The target is an RHS repeat protein from Burkholderiaceae.

Target sequence: MNFKNERDELINLLHESDGAYPMFLMRAKENTRSENWGAGVGVPFSLEPYRMEVLGVKPGRMLKHKSEPGPRRYCYSYDDQGRVIHAVAYGKLGGTPGSLDWMRSDDFYEYSENAATRYVFGNTFRGNPDSQVTRVVRLNCVNGRVYGVFQVEKGSLEYTETTYSYDAVGNIVEIRIKWPEGRFPDRVLSVERGGSGVSIFEIRDQRRIPVYPVP

Starting minibinder sequence: MDKELEKKAIEFLKKALKDYPQFTDEIIEEFVKFKLNGEIEDFAEDFEVNMDDLYRLLPVINIFLVLEQ

Folding the sequences together gives this model.
Amino acid sequence: MNFKNERDELINLLHESDGAYPMFLMRAKENTRSENWGAGVGVPFSLEPYRMEVLGVKPGRMLKHKSEPGPRRYCYSYDDQGRVIHAVAYGKLGGTPGSLDWMRSDDFYEYSENAATRYVFGNTFRGNPDSQVTRVVRLNCVNGRVYGVFQVEKGSLEYTETTYSYDAVGNIVEIRIKWPEGRFPDRVLSVERGGSGVSIFEIRDQRRIPVYPVP
Amino acid sequence: MDKELEKKAIEFLKKALKDYPQFTDEIIEEFVKFKLNGEIEDFAEDFEVNMDDLYRLLPVINIFLVLEQ
């Protein structure tokens, strides 16, 4: 309905997080009880339903053993309740040519009773203290179901809403992505299940356009 | 591959991503070529991108492709 309250709250969180990378990193280190590593082009774990599949990307996988920074590698840190509180993704885009060091993107998670908030600090060198927040994402949940994901990007202040519709047995059947400020038209995606897993189609002008798996 | 579709996609992405300096013209051109050939994993490997960068690139080109069809 009125998206401006949610957008403005996220913008405030974005601004409050400027310069806070060392604090987020210290807090995550203090609260970490365990770590798991993952691999893949797509992220191996996300609180957002079908986050990778909506992009046409296969989710990554969790690794059985520790790894080290490298292409398409992820490190997840968990608190004493087993919840993810920090996730690091490694890459080199935006880095110094020829450097042996990895650029990294850090996600930090904070939880409340009905929400998780993800703070994204992107493309920083070895956790540089000057790393800046680039995005804030809120997941609204009720009884283990995510019904909305709302985000704001730094710079543009672009606000995006994603909502999920569930069938009677608890499966997601529709995903809607909206840019309420008008940057892009609404996207409507249907989610179907078969013997081979999940398929996602974009619904546009009565057509079903394959999104996932990629043909 | 349709060169006209590729050109249109590149133009669309350059406009949509103008505020993200890590996405140079060269990066956008290569991303579009790999994506339209179904080679996103090769792009991610060749340019050593992380998923945060892909999260900025993929939604935009996917929207373009839906609108073009």
């Amino acid at each position: 309905m009125n998206f401006k309250n949610e957008r403005d709250e996220l913008i405030n969180l974005l601004h409050e997080s400027d310069g806070a990378y060392p604090m987020f990193l210290m807090r995550a280190k203090e609260n970490t009880r365990s770590e798991n590593w993952g691999a893949g082009v797509g992220v191996p774990f996300s609180l957002e339903p079908y986050r990778m599949e909506v992009l046409g990307v296969k989710p990554g996988r969790m690794l059985k053993h520790k790894s080290e920074p490298g292409p398409r590698r992820y490190c997840y840190s968990y608190d004493d309740q087993g919840r993810v509180i920090h996730a690091v993704a490694y890459g080199k885009l935006g880095g110094t040519p020829g450097s042996l060091d990895w650029m990294r993107s850090d996600d930090f998670y904070e939880y409340s009773e009905n929400a998780a908030t993800r703070y994204v600090f992107g493309n920083t060198f070895r956790g540089n203290p000057d790393s800046q927040v680039t995005r804030v994402v809120r997941l609204n949940c009720v009884n283990g179901r995510v019904y909305g994901v709302f985000q704001v990007e730094k710079g543009s202040l672009e606000y995006t809403e994603t909502t999920y519709s569930y069938d009677a047995v608890g499966n997601i059947v529709e995903i809607r992505i909206k840019w309420p400020e008008g940057r892009f038209p609404d996207r409507v995606l249907s989610v179907e299940r078969g013997g081979s897993g999940v398929s996602i189609f974009e619904i546009r002008d009565q057509r079903r356009i394959p999104v996932y798996p990629v043909p | 591959m349709d060169k006209e579709l590729e050109k249109k996609a590149i133009e669309f992405l350059k406009k949509a991503l103008k505020d993200y300096p890590q996405f140079t013209d060269e990066i956008i051109e290569e991303f579009v070529k790999f994506k339209l050939n179904g080679e996103i994993e090769d792009f991610a490997e060749d340019f050593e991108v992380n998923m945060d960068d892909l999260y900025r690139l993929l939604p935009v080109i996917n929207i373009f492709l839906v609108l073009e069809q």

All structures and binding outcomes here are predictions, with no experimental measurements behind them.

Trial 1 applies p.Ala16Trp in helix 1 and p.Asn62Tyr in helix 4 to the starting binder, and computed binding goes down sharply. Originally, the backbone of binder Ala16 hydrogen-bonds to target Arg183, and binder Asn62 hydrogen-bonds to the backbone of target Leu55. The variant cannot be placed reliably on the target. Large aromatic rings may crowd these close approaches, but neither edit can be blamed alone. The starting sequence remains the working design.

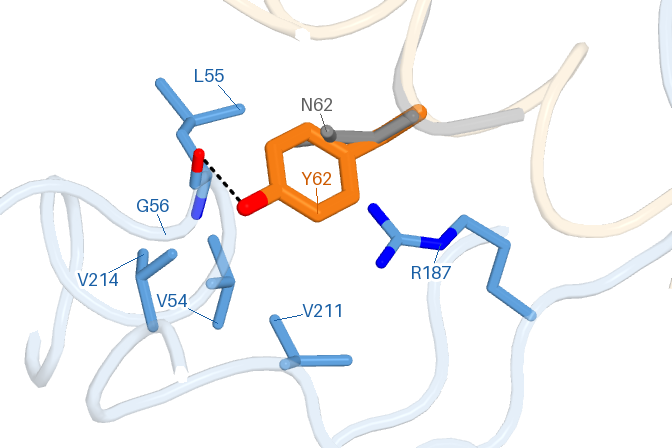
The p.Asn62Tyr edit, with the old side chain in gray, the new one in orange, and target residues including Leu55, Gly56 and Arg187 in blue. Throughout, dashed lines are the polar contacts of just the one model drawn; the text goes by what most predictions agree on, which may be fewer bonds.

Trial 2 combines p.Glu41Ile in helix 3 with p.Val66Asn in helix 4 and is predicted to weaken binding. In the working design, binder Glu41 rests against target Val41, while binder Val66 lies against target Glu202 and Arg204. The variant's binding geometry is uncertain. Polar asparagine may be a poor substitute where valine covers the carbon stems of charged side chains, although the other edit could also be responsible. Both are dropped.

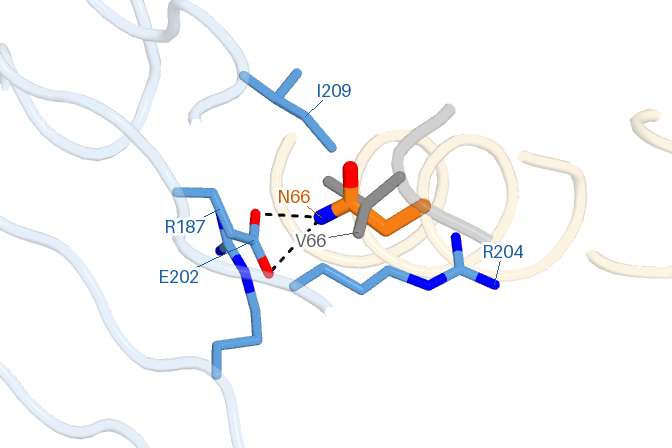
The p.Val66Asn edit beside target Arg187, Glu202, Arg204 and Ile209.

Trial 3 makes p.Tyr20Lys in a loop and p.Arg56Lys in helix 4, and predicted binding is improved. Where binder Tyr20 hydrogen-bonds to target Glu153, Lys20 forms salt bridges with Glu153 and Glu158 and touches Ser156, despite sitting near the target's positive Arg183. Binder Lys56 lies against Glu153, giving up the arginine's salt bridge there and its hydrogen bond to target Thr134, but also easing away from positive target Arg135.

The binder shifts, gaining salt bridges from its Asp19 to target Arg183 and from its Glu45 to target Arg72, while its Phe23 and Ala44 lose contacts. Better charge matching is a plausible explanation, with the credit belonging to the pair. Both edits enter the working design.

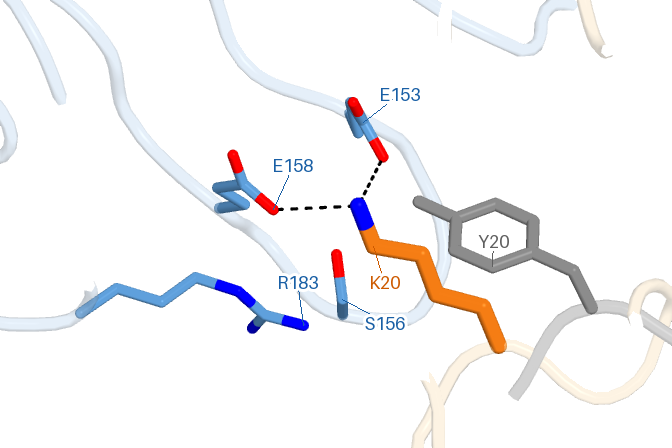
The p.Tyr20Lys edit with target Glu153, Ser156, Glu158 and Arg183.

In trial 4, p.Asp52Trp in helix 4 is predicted to destabilize the complex greatly. Binder Asp52 forms a salt bridge with target Arg135, whereas tryptophan lies against target Val41, Gly42, Val43 and Met52. The binder moves, separating its Glu45 from target Arg72 and its Met51 from target Val41. The added nonpolar contact apparently cannot repay the lost charge pairs and displaced packing, so Asp52 stays.

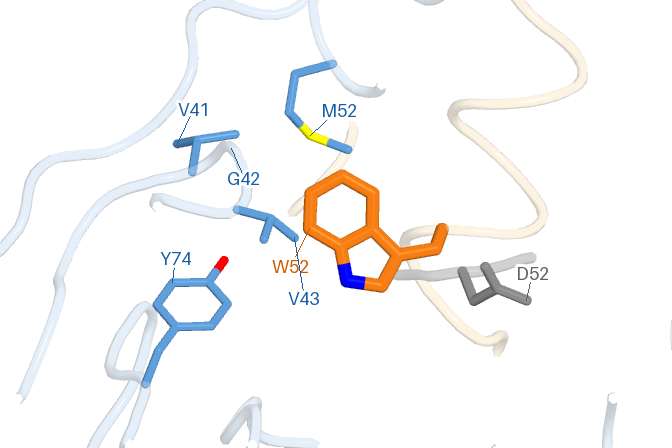
The p.Asp52Trp edit near target Val41, Gly42, Val43 and Met52, with the old binder laid onto the new pose.

Trial 5 tests the loop edit p.Asp19Trp, which is predicted to be very harmful. The salt bridge from binder Asp19 to target Arg183 disappears, and tryptophan finds no lasting partner. Binder Phe12 also comes away from target Phe184. Aspartate probably suits this spot because it offsets the charge of Arg183, which lies close to the binder's own Lys20. The edit is rejected.

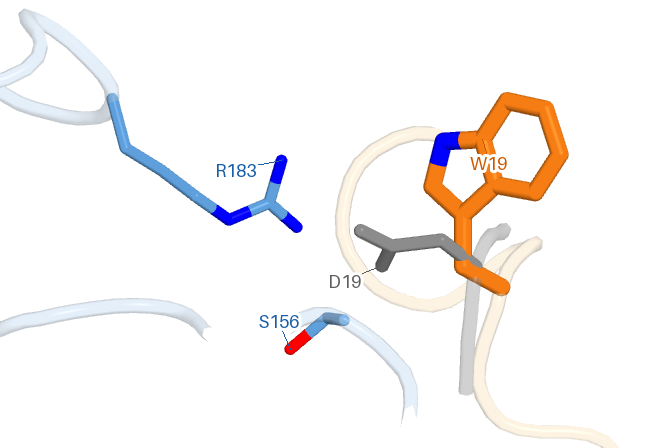
The p.Asp19Trp edit with target Ser156 and Arg183.

With p.Met51Glu in helix 4, trial 6 sees predicted binding greatly reduced. Binder Met51 nestles against target Val41 and Ala89, both small and nonpolar. No dependable arrangement emerges for the variant, so its contacts are unknown. A likely problem is the cost of stripping water from a charged carboxylate to put it against hydrocarbon. Methionine is retained.

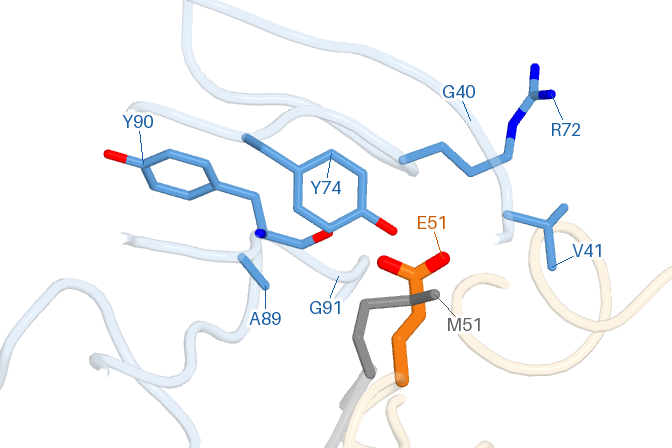
The p.Met51Glu edit near target Val41, Arg72, Tyr74 and Ala89, with the variant laid onto the earlier design's pose.

Trial 7 makes p.Ile63Leu in helix 4, and computed binding goes down. Binder Ile63 fits against target Trp179, Phe184 and Arg187. Leucine keeps Phe184 and Arg187 but misses Trp179, and binder Phe12 and Val60 lose touch with Phe184. Because these side chains are isomers, the result suggests that this aromatic patch is sensitive to where a side chain branches. The working design keeps isoleucine.

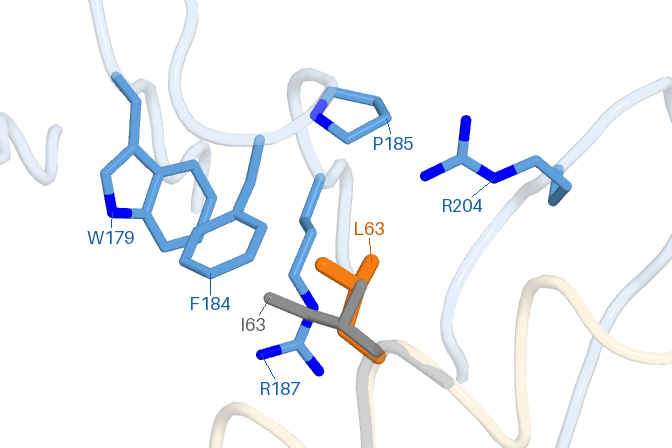
The p.Ile63Leu edit among target Trp179, Phe184 and Arg187.

In trial 8, the loop edit p.Glu48Ser leaves predicted binding essentially unchanged. Binder Glu48 lies along target Leu93, Gly94 and Met103, while the shorter serine only grazes that region. Binder Lys56 also comes into contact with the like-charged target Arg135. The packing supplied by glutamate seems to matter little here, and the edit is not carried forward.

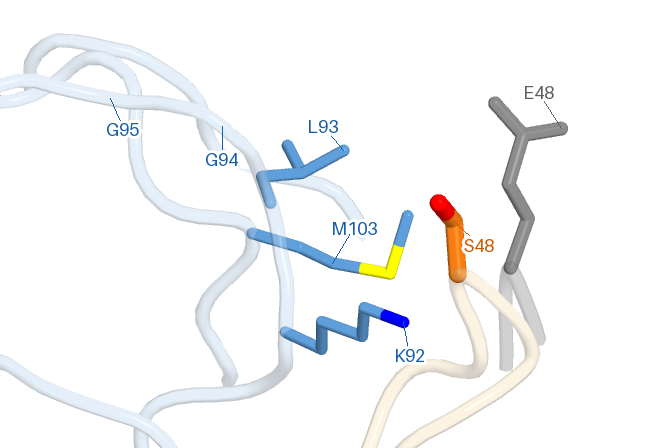
The p.Glu48Ser edit beside target Lys92, Leu93, Gly94 and Met103.

Trial 9 tests p.Val66Arg in helix 4, which is predicted to weaken binding severely. Binder Val66 sits against Glu202, Arg204 and Ile209 on the target's strands, and the variant has no trustworthy placement. Arginine could in principle pair with Glu202, but it also brings bulk and positive charge toward Arg204. A preference for a compact nonpolar residue would fit both this result and trial 2. Valine stays.

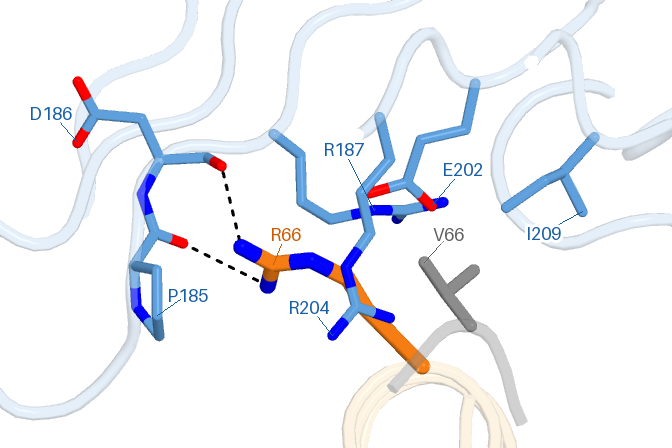
The p.Val66Arg edit with target Glu202, Arg204 and Ile209.

Trial 10 tests the loop edit p.Phe47Ser, and computed binding goes up. At binder position 47, either residue merely brushes target Lys92. Elsewhere, binder Asp19 meets target Ser156 and binder Lys56 meets target Arg135, while binder Glu48 leaves target Leu93. These contacts do not clearly explain the gain; a small polar residue may simply suit the loop better. Ser47 joins the working design.

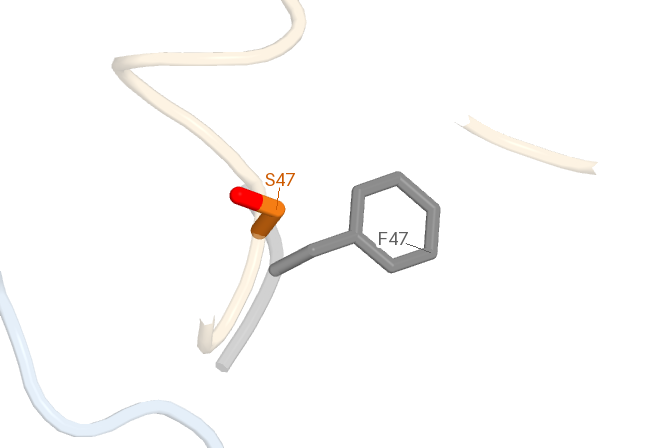
The p.Phe47Ser edit, with no target residue close enough to be drawn.

In trial 11, p.Val49Met in the same loop is predicted to be harmless, though it offers no gain. Binder Val49 has only glancing contact with target Met103, and methionine makes no consistent contact. Binder Asp19 and Met51 lose touch with target Ser156 and Ala89, respectively, at no evident cost. Position 49 appears peripheral, and valine is kept.

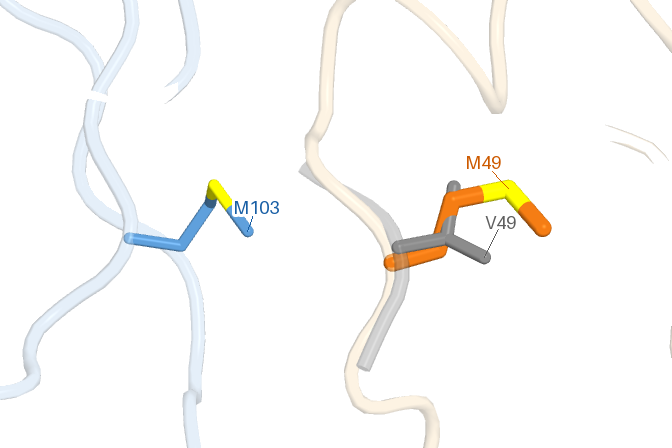
The p.Val49Met edit near target Met103.

Trial 12 makes the loop edit p.Lys20Gln, and predicted binding is sharply reduced. Binder Lys20 pairs with target Glu153 and Glu158, whereas neutral glutamine holds on to nothing steadily. Other losses include the contacts of binder Lys56 with Glu153 and of binder Val66 with target Ile209. This single edit supports a need for positive charge at position 20, which tyrosine also lacks, although it does not apportion the gain in trial 3. Lysine remains.

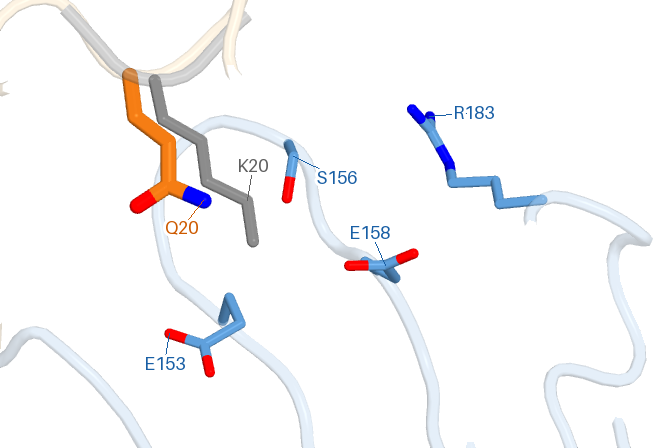
The p.Lys20Gln edit with target Glu153, Ser156, Glu158 and Arg183.

In trial 13, p.Pro59Ile in helix 4 is predicted to stabilize the complex greatly. Both side chains rest on target Leu55. Proline, however, lacks the backbone NH used in helical hydrogen bonding, so isoleucine may allow a more regular helix while offering Leu55 more nonpolar surface. Elsewhere, binder Asp52 gains a salt bridge with target Arg51, binder Lys20 now hydrogen-bonds to target Ser156, and binder Glu45 reaches target Pro71. Binder Lys56 no longer leans on target Arg135. The working design takes Ile59.

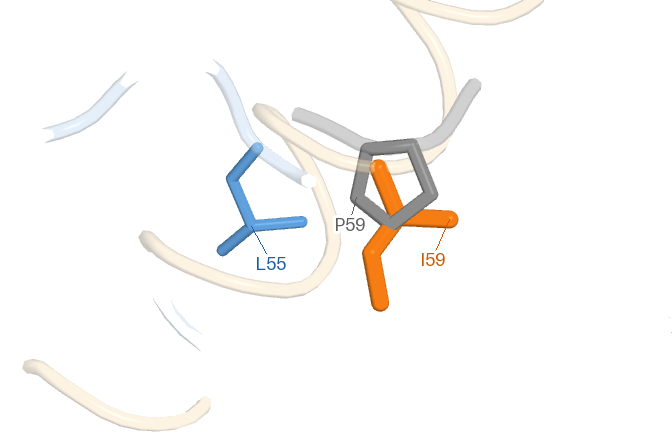
The p.Pro59Ile edit beside target Leu55.

Trial 14 pairs p.Glu48His in the loop with p.Lys56Glu in helix 4, and computed binding goes down steeply. Binder Glu48 by now forms a salt bridge with target Lys92, which histidine trades for packing and a backbone hydrogen bond at target Gly94. Binder Lys56 pairs with target Glu153 and Glu158; glutamate instead pairs with target Arg135 and brings negative charge close to Glu153.

Binder Lys20 also loses its links to target Ser156 and Glu158, and binder Asp19 parts from target Arg183. The charge reversal plausibly disrupts this whole network, but its effect is not isolated from that of histidine. Neither edit is kept.

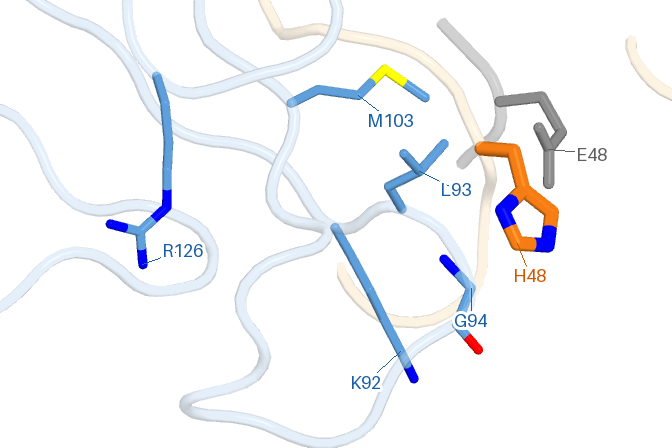
The p.Glu48His edit near target Lys92, Leu93, Gly94 and Met103.

Trial 15 combines p.Glu48Ala in the loop with p.Tyr55Arg in helix 4 and is predicted to be harmful. Alanine gives up the salt bridge to target Lys92. Binder Tyr55 hydrogen-bonds to target Tyr74 and the backbone of Val41 and Val43, and fits against Gly42, Val43, Met52 and Leu55. Arginine retains only Leu55 of these and lies against positive target Arg135, while binder Asp52 loses its bridge to target Arg51. The earlier tolerance of serine at position 48 points to tyrosine as the greater loss, though that test used a different working design. Both edits are discarded.

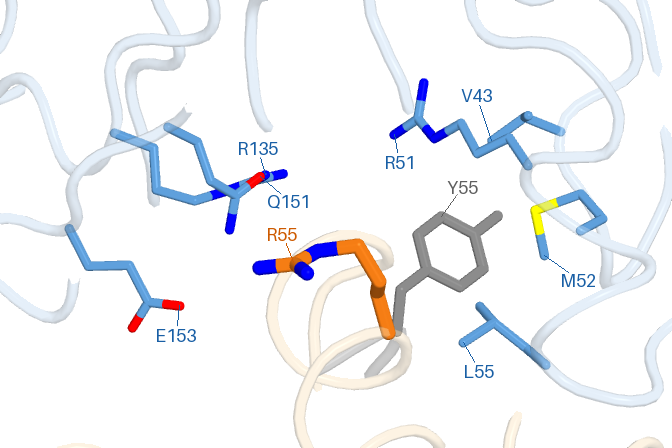
The p.Tyr55Arg edit among target Val43, Arg51, Met52, Leu55 and Arg135.

The best design overall carries p.Tyr20Lys, p.Phe47Ser, p.Arg56Lys and p.Pro59Ile, and its predicted binding is greatly improved over the start.

Final sequence: MDKELEKKAIEFLKKALKDKPQFTDEIIEEFVKFKLNGEIEDFAEDSEVNMDDLYKLLIVINIFLVLEQ

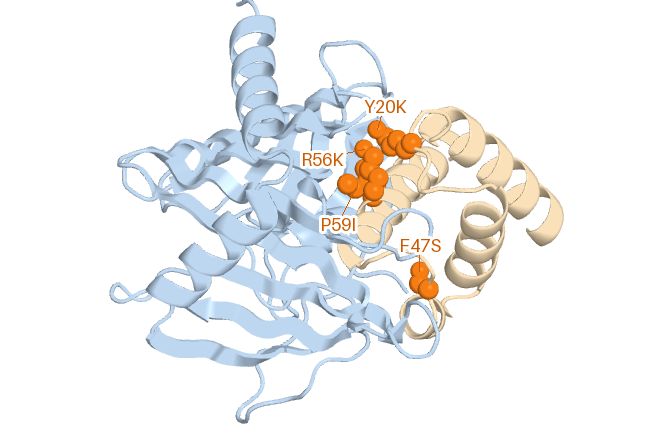
The whole final complex, with the target in pale blue, the binder in pale orange, and side chains that differ from the start as orange spheres.

Against this target, the predictions favor a binder that matches charge locally. Lysines at binder positions 20 and 56 face the acidic target residues Glu153 and Glu158. Binder Asp19 answers target Arg183, and binder Asp52 answers target Arg51 and Arg135.

They also favor well-fitted, largely nonpolar side chains along binder helix 4: methionine at 51 for target Val41 and Ala89, isoleucine at 59 for Leu55, isoleucine at 63 for Trp179 and Phe184, and compact valine at 66 for Glu202 and Ile209. Tyrosine at binder position 55 appears valuable for combining ring packing with hydrogen bonds. The binder loop at 47 to 49 is more forgiving, with serine preferred to phenylalanine at 47.

The changes to avoid in the binder, according to these predictions, are proline at 59, a charged residue in place of Met51 or Val66, altered branching at 63, loss of positive charge at 20 and probably 56, and tryptophan in place of the salt-bridging aspartates at 19 and 52.